# Tuning a minibinder against Prevotella TonB

The target is the energy transducer TonB from Prevotella, possibly just one domain of it. TonB proteins help power nutrient import across the bacterial outer membrane. The site combines a helix, several strands and nearby loops, and the binder is an 84-residue minibinder.

Target sequence: MEEKASFPGGSDACLKYIADNLRYPDNCINGVLTGLVIVSFTVNEDGNLSDIKVERTLDHMLDEEVIRVVKSMPKWKPAKLNGKAVKSKYTIPVNFRVSELDK

Starting binder: SENEFDMQDYDIEDWEIVSEILYKFEDELGISMPSQTIALIVAAKLFLAIKKIYGLKTLEDIEEFIDEKQKELAKWFLEMLKKQ

Predicted starting complex, target first:
């Protein structure tokens, strides 16, 4: 693999995009949900994502929110091998903390 | 590998341990984190530093080390957070 797939701006930008776009469902207010959701997907040759899968689940509603955010991402830069774009698998951690709520 | 954070240096099992680092040390330290993104990145960097400095090769050895040295590692985590 000559070049790994990447989000525009790299790993830091990817995690910031997720943090900026996550929505905490109102009905999660009554439950303290802190943890890590791990999601994987295929970065296709054209930069589109497919095969989105939650590898580590936390809560069904939060898992669905992670999938929504991943689906909303801009096109990725695909991995390259011998100068040609190739499919690759990518895995992202998503950190949830209830204490982020002001209240 | 300079100081650059790269999510692809970690597999799923690595992230499970990074999650343990993050939540154990937040609980141990009793502090508000500066941001979720920064805290996660620092925990990930600490995980790799532990593996490198102490030569730990299996996830079981890393988990045992973290449990044994929890207070010392929590201090190290805090120092790394302050550098962010």
């Amino acid at each position: 693999m000559e070049e790994k797939a990447s989000f525009p701006g790299g790993s830091d930008a990817c995690l910031k995009y997720i943090a900026d776009n996550l929505r905490y469902p109102d009905n999660c207010i009554n439950g303290v949900l802190t943890g890590l959701v791990i999601v994987s997907f295929t970065v296709n040759e054209d930069g589109n994502l497919s095969d989105i899968k939650v590898e580590r689940t936390l809560d069904h509603m939060l898992d669905e929110e992670v999938i929504r955010v991943v689906k909303s991402m801009p096109k990725w830069k695909p991995a390259k091998l011998n100068g040609k774009a190739v499919k690759s698998k990518y895995t992202i951690p998503v950190n949830f903390r209830v204490s982020e709520l002001d209240k | 590998s300079e100081n650059e954070f790269d999510m692809q240096d970690y597999d799923i099992e690595d992230w499970e341990i990074v999650s343990e680092i993050l939540y154990k040390f937040e609980d141990e330290l009793g502090i508000s984190m500066p941001s979720q993104t920064i805290a996660l990145i620092v925990a990930a960097k600490l995980f790799l530093a532990i593996k490198k400095i102490y030569g730990l090769k299996t996830l079981e050895d890393i988990e045992e080390f973290i449990d044994e040295k929890q207070k010392e590692l929590a201090k190290w985590f805090l120092e790394m957070l302050k550098k962010q």

All structures and outcomes here are computed, and none has been checked by experiment. Each design adds mutations to the best binder so far, called the parent.

## The binder's N-terminal loop

If Asp6 to Asn, Met7 to Glu and Glu16 to Arg are built into the starting binder, the target is predicted to find it a looser partner. Met7 lies against the target's Ser11, Cys14, Leu15, Tyr90, Ile92 and Pro93, whereas glutamate reaches only Ser11 and Tyr90. Position 6 also loses its salt bridge to target Lys4. A charge in a largely nonpolar pocket is a plausible culprit, though the mutations are not separated.

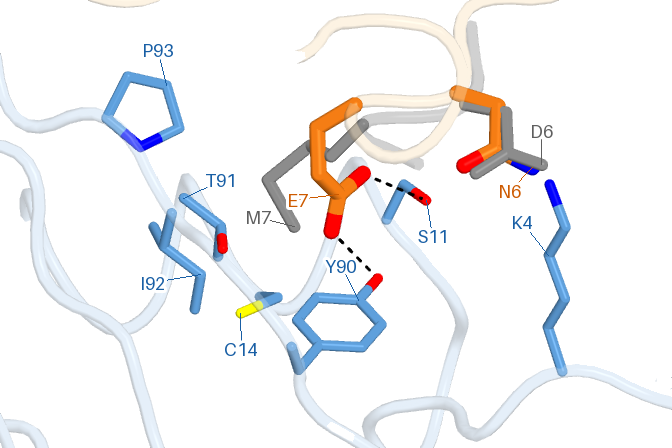
Binder Met7 to Glu and Asp6 to Asn near target Lys4, Ser11 and Tyr90, with old side chains gray, new ones orange and target residues blue. Here and below, any dashes link polar atoms that lie close in one sampled model; the text counts only contacts that most of the models share.

## Facing the target's Arg97 and Pro93

The Glu26 to Asp variant, in the binder's first helix, is predicted to perform on par with the parent, which stays. The shorter acid keeps the salt bridge to target Arg97, suggesting some freedom in length.

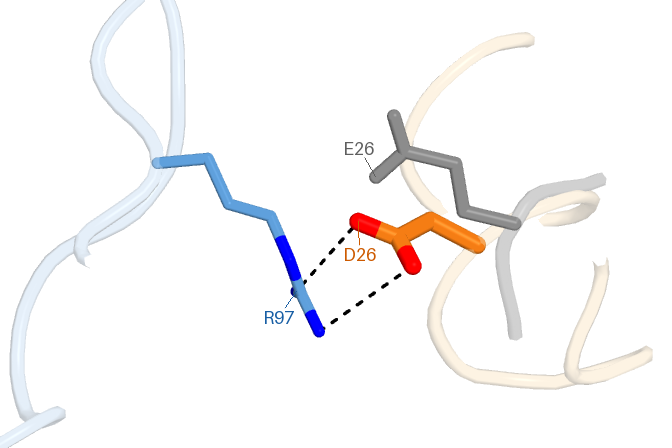
Glu26 to Asp beside target Arg97.

For Leu40 to Pro, in the second helix, the computed result is a loss of binding. Leucine rests on the target's Leu36 and Pro93, while proline meets only Asn95. Proline probably removes useful nonpolar surface and may distort the helix.

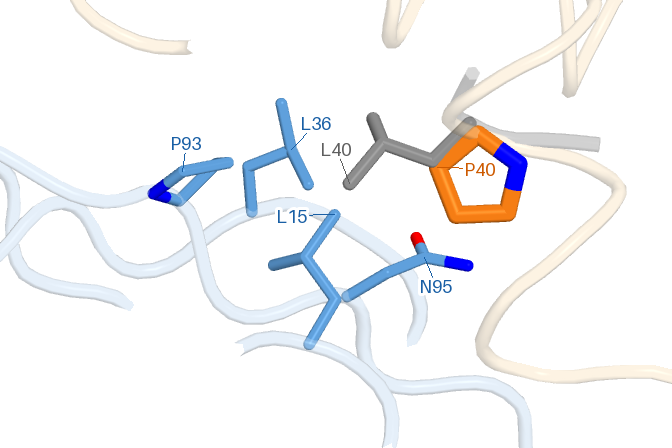
Leu40 to Pro near target Leu36, Pro93 and Asn95.

Next come Gln8 to Ser, Trp15 to Phe and Leu56 to Phe, and the predicted verdict is a large loss. In the parent, Gln8 touches target Lys4 and Tyr90, Trp15 touches target Ile38 and Pro93, and Leu56 has no lasting contact. The variant cannot be placed reliably on the target, so the cause stays open.

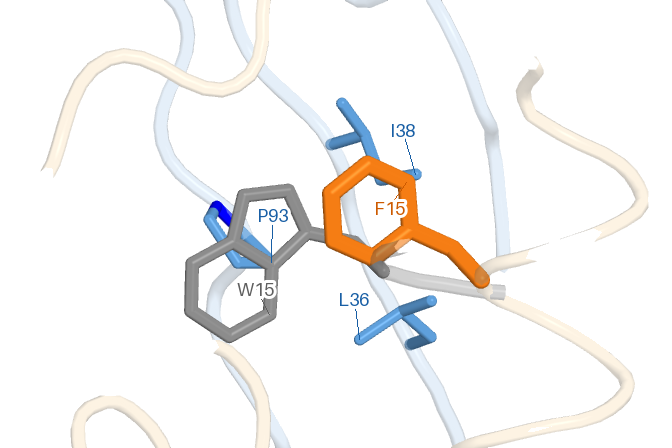
Trp15 to Phe near target Leu36, Ile38 and Pro93.

## Around the target's Lys4 and Asn95

With Asp6 to Lys, Gln8 to Glu and Leu22 to Phe, the binding outlook is likely neutral, and the parent stays. Binder positions 6 and 9 both lose salt bridges to target Lys4, while Glu8 hydrogen-bonds to target Tyr90. Phe22, like leucine, only grazes target Asn95. Those bridges may be dispensable, or their loss offset.

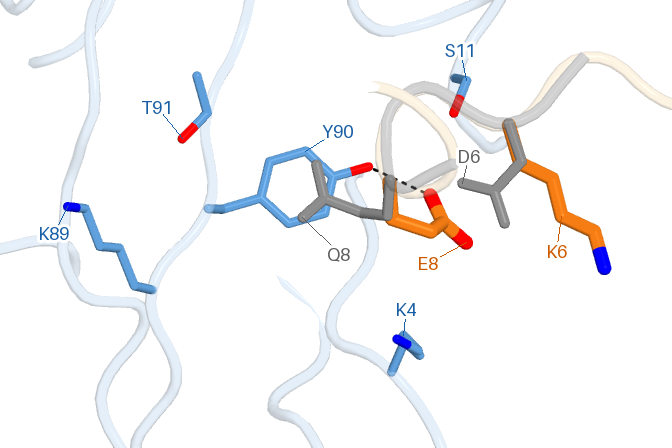
Gln8 to Glu and Asp6 to Lys near target Lys4, Ser11 and Tyr90.

Given Gln36 to Glu, the binder is expected to be about as tight a partner as before. This second-helix position trades contact with target Glu100 for a hydrogen bond to Asn95, and stays against Arg97. The exchange seems even and is not kept.

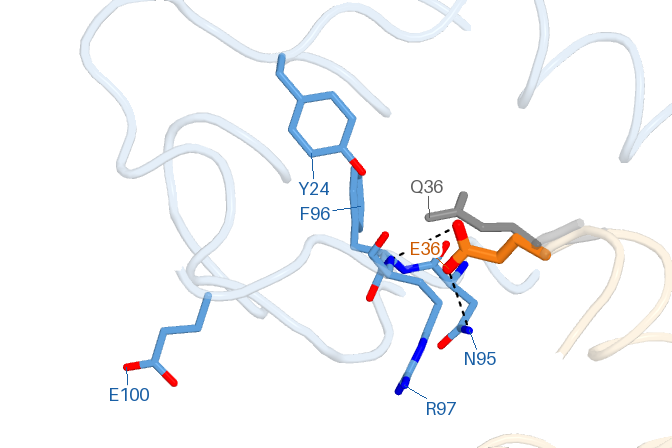
Gln36 to Glu among target Asn95, Arg97 and Glu100.

The Leu22 to Asn variant is predicted to outperform the parent, and replaces it. Either side chain only brushes target Asn95, so direct contact does not explain the gain. Elsewhere in the first helix, Glu16 gains a salt bridge to target Arg56, Ser19 a hydrogen bond to target Asn95, and Tyr23 contact with target Arg97, while Trp15 leaves target Ile38. The helix may be settling differently.

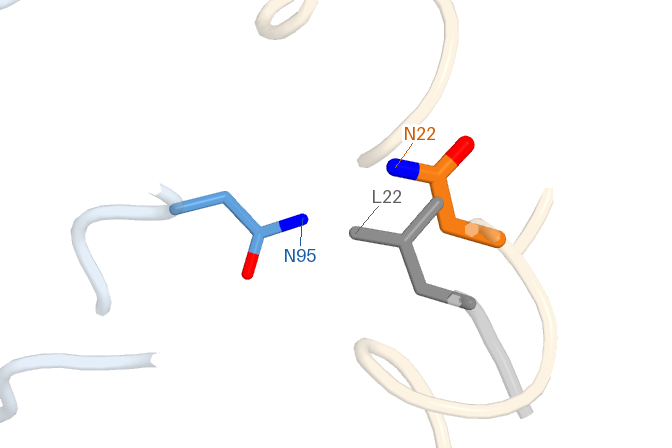
Leu22 to Asn near target Asn95.

## The binder's helices over the target's strands

For Glu26 to Tyr, Asp27 to Gln and Leu40 to Ile, the computed result is a large loss. Both acids give up salt bridges to target Arg97, and Ile40 touches target Leu36 and Pro93 instead of Pro93 and Asn95. The recently gained bonds from binder Glu16 and Ser19 vanish too. Removing both charges is a likely contributor.

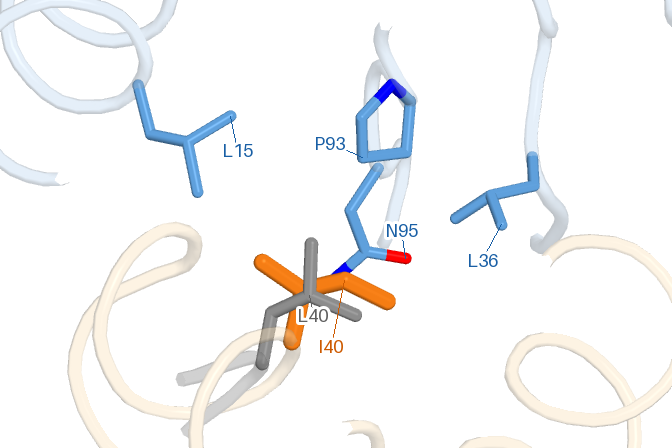
Leu40 to Ile near target Leu36, Pro93 and Asn95.

Trp15 to Phe now comes alone, and the predicted verdict is a loss. Either ring lies on target Pro93, but binder Tyr23 loses contacts with target Gly35, Phe96 and Arg97. The smaller ring may alter how the first helix sits.

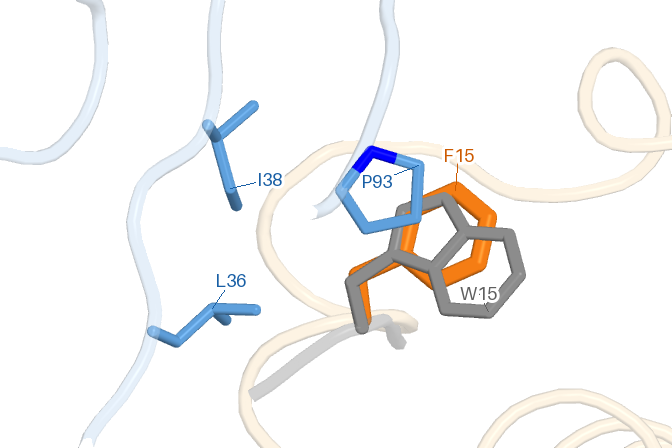
Trp15 to Phe near target Ile38 and Pro93.

With Gln8 to Ala, Trp15 to Phe and Leu40 to Phe, the binding outlook is likely positive, and this becomes the parent. Phe40 adds target Leu36 to leucine's contacts with Pro93 and Asn95, and Phe15 stays on Pro93. Ala8 trades target Tyr90 and Thr91 for Lys4, whose salt bridges disappear, while binder Gln84 gains a hydrogen bond to target Asp12. Since Phe15 alone is unfavorable, its companions presumably compensate, perhaps through fuller packing at position 40, but neither is isolated.

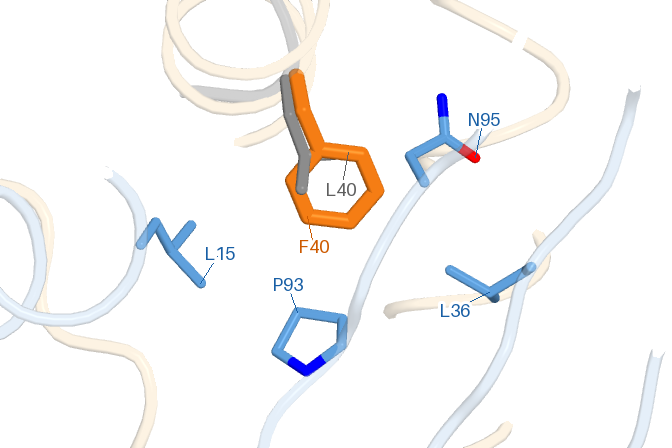
Leu40 to Phe near target Leu36, Pro93 and Asn95.

If Phe15 to Tyr, Met33 to Leu and Ser35 to Val are introduced, the target is predicted to find a much looser partner. Tyr15 keeps target Pro93 and adds Ile38, while positions 33 and 35, between the binder's helices, make no consistent contact before or after. Binder Gln84 loses its hydrogen bond, but the contacts hardly explain so large a drop.

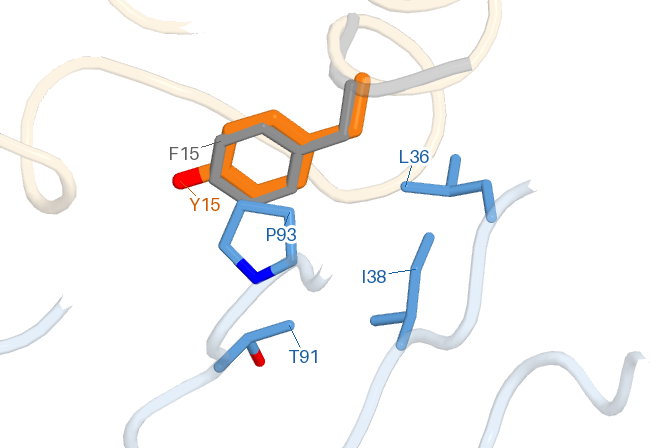
Phe15 to Tyr near target Ile38 and Pro93.

## The target's Arg97 loop

The Glu26 to Trp variant is predicted to perform far worse than the parent. The salt bridge to target Arg97 goes, and tryptophan finds no stable partner. Nearby, binder Tyr23 loses target Thr34 and Gly35, so the bulky ring may also disturb its surroundings.

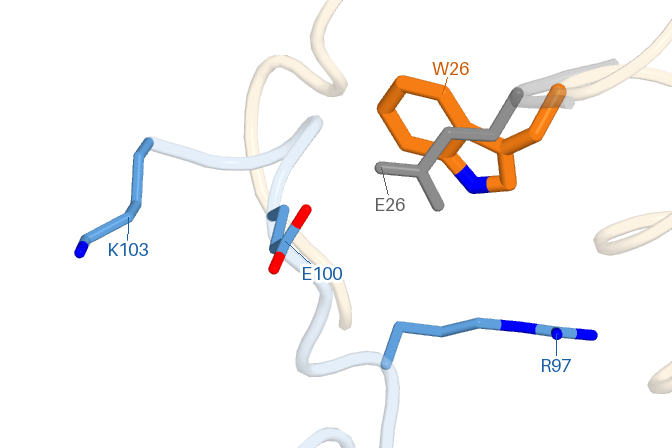
Glu26 to Trp near target Arg97, Glu100 and Lys103.

For Glu16 to Asp, Glu26 to Leu and Thr37 to Ile, the computed result is a large loss. Asp16 keeps the bridge to target Arg56, and Ile37 extends from target Leu15 to Lys16 and Ala19. Leu26 touches target Arg97 but cannot pair with its charge, a likely cost that the added contacts do not repay.

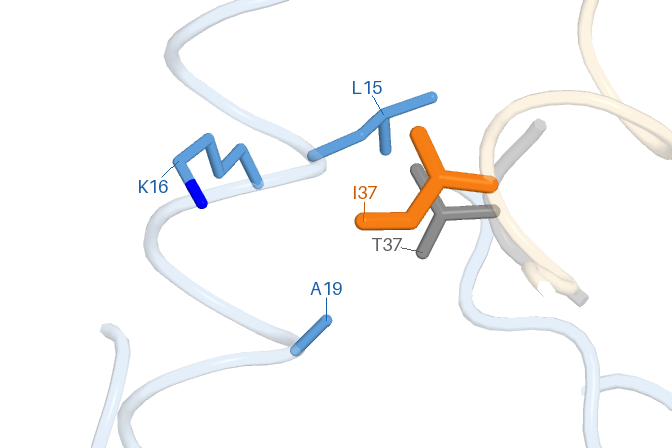
Thr37 to Ile near target Leu15, Lys16 and Ala19.

For Glu26 to Gln, the predicted verdict is a loss. Glutamine still lies against target Arg97 but forms no salt bridge, and binder Gln36 and Gln84 lose hydrogen bonds. With size nearly unchanged, this is the clearest sign that the charge matters.

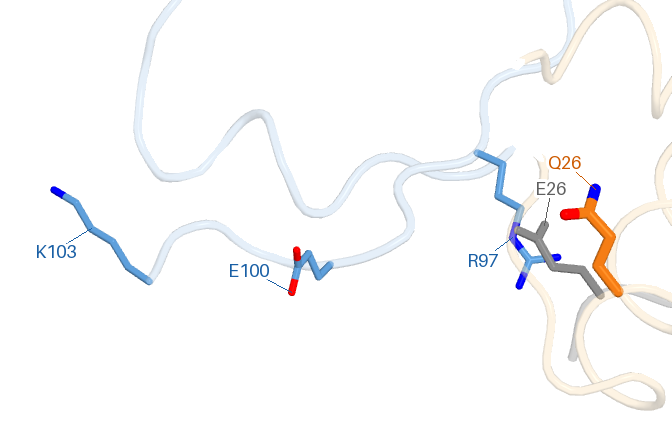
Glu26 to Gln near target Arg97, Glu100 and Lys103.

## The target's helix and the neighboring strands

With Phe5 to Tyr, Phe15 to Leu and Ile41 to Val, the binding outlook is likely to be strongly negative. Phe5 covers target Ser11, Asp12 and Leu15, but tyrosine holds no contact. Val41 recedes from target Asp12, binder Leu15 adds target Ile38, and binder Met7 loses its hydrogen bond to target Ser11. The N-terminal loop seems to lose its seat, though no single mutation can be blamed.

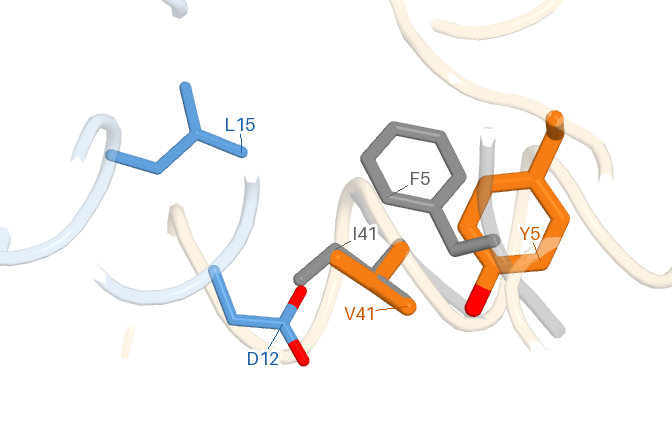
Phe5 to Tyr and Ile41 to Val near target Asp12 and Leu15, with the old binder laid onto the new pose.

Given Phe5 to Leu, Glu16 to Pro and Phe40 to His, the binder is expected to be a much looser partner. No dependable bound arrangement emerges. Plausible causes are a smaller side chain against the target's helix, a mid-helix proline replacing the acid paired with target Arg56, and a polar ring over target Leu36 and Pro93.

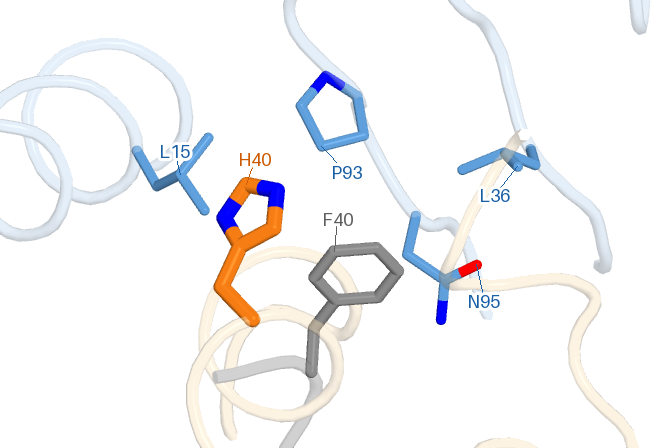
Phe40 to His near target Leu36, Pro93 and Asn95, with the variant laid onto the parent's pose.

## What this target wants

The best design carries Gln8 to Ala, Trp15 to Phe, Leu22 to Asn and Leu40 to Phe. It is predicted to bind far better than the start, with a confidently modelled interface.

Final binder: SENEFDMADYDIEDFEIVSEINYKFEDELGISMPSQTIAFIVAAKLFLAIKKIYGLKTLEDIEEFIDEKQKELAKWFLEMLKKQ

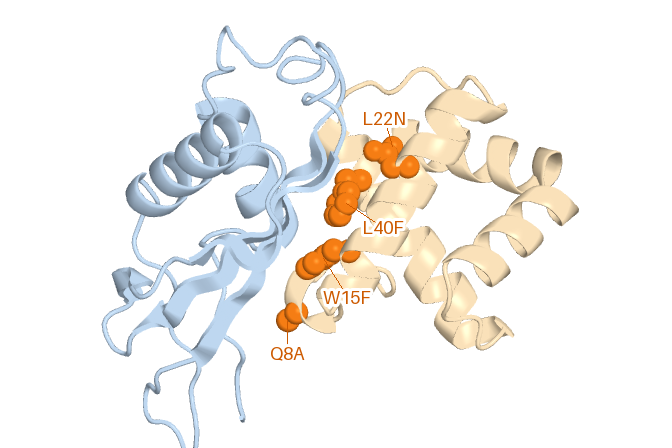
The final complex, with the target pale blue, the binder pale orange and side chains that differ from the start as orange spheres.

The predictions favor a nonpolar center: binder Phe5 against the target's helix, Met7 between that helix and the strands, Ile12 on target Ile38, and Phe15 and Phe40 over target Pro93. Phe15 succeeds only alongside Ala8 and Phe40.

Around that center, they favor an acid at binder position 26 facing target Arg97, with Asp27 alongside and Glu16 paired with target Arg56. Binder Ser19, Tyr23 and Gln36 hydrogen-bond to target Asn95, though Tyr23 and Ser19 are never varied. Asparagine is preferred to leucine at position 22, while salt bridges to target Lys4 appear optional.

The predictions argue against uncharged residues at binder position 26 and proline within its helices. Less certainly, because these changes come with others, they disfavor replacing Phe5 or putting a charge in place of Met7.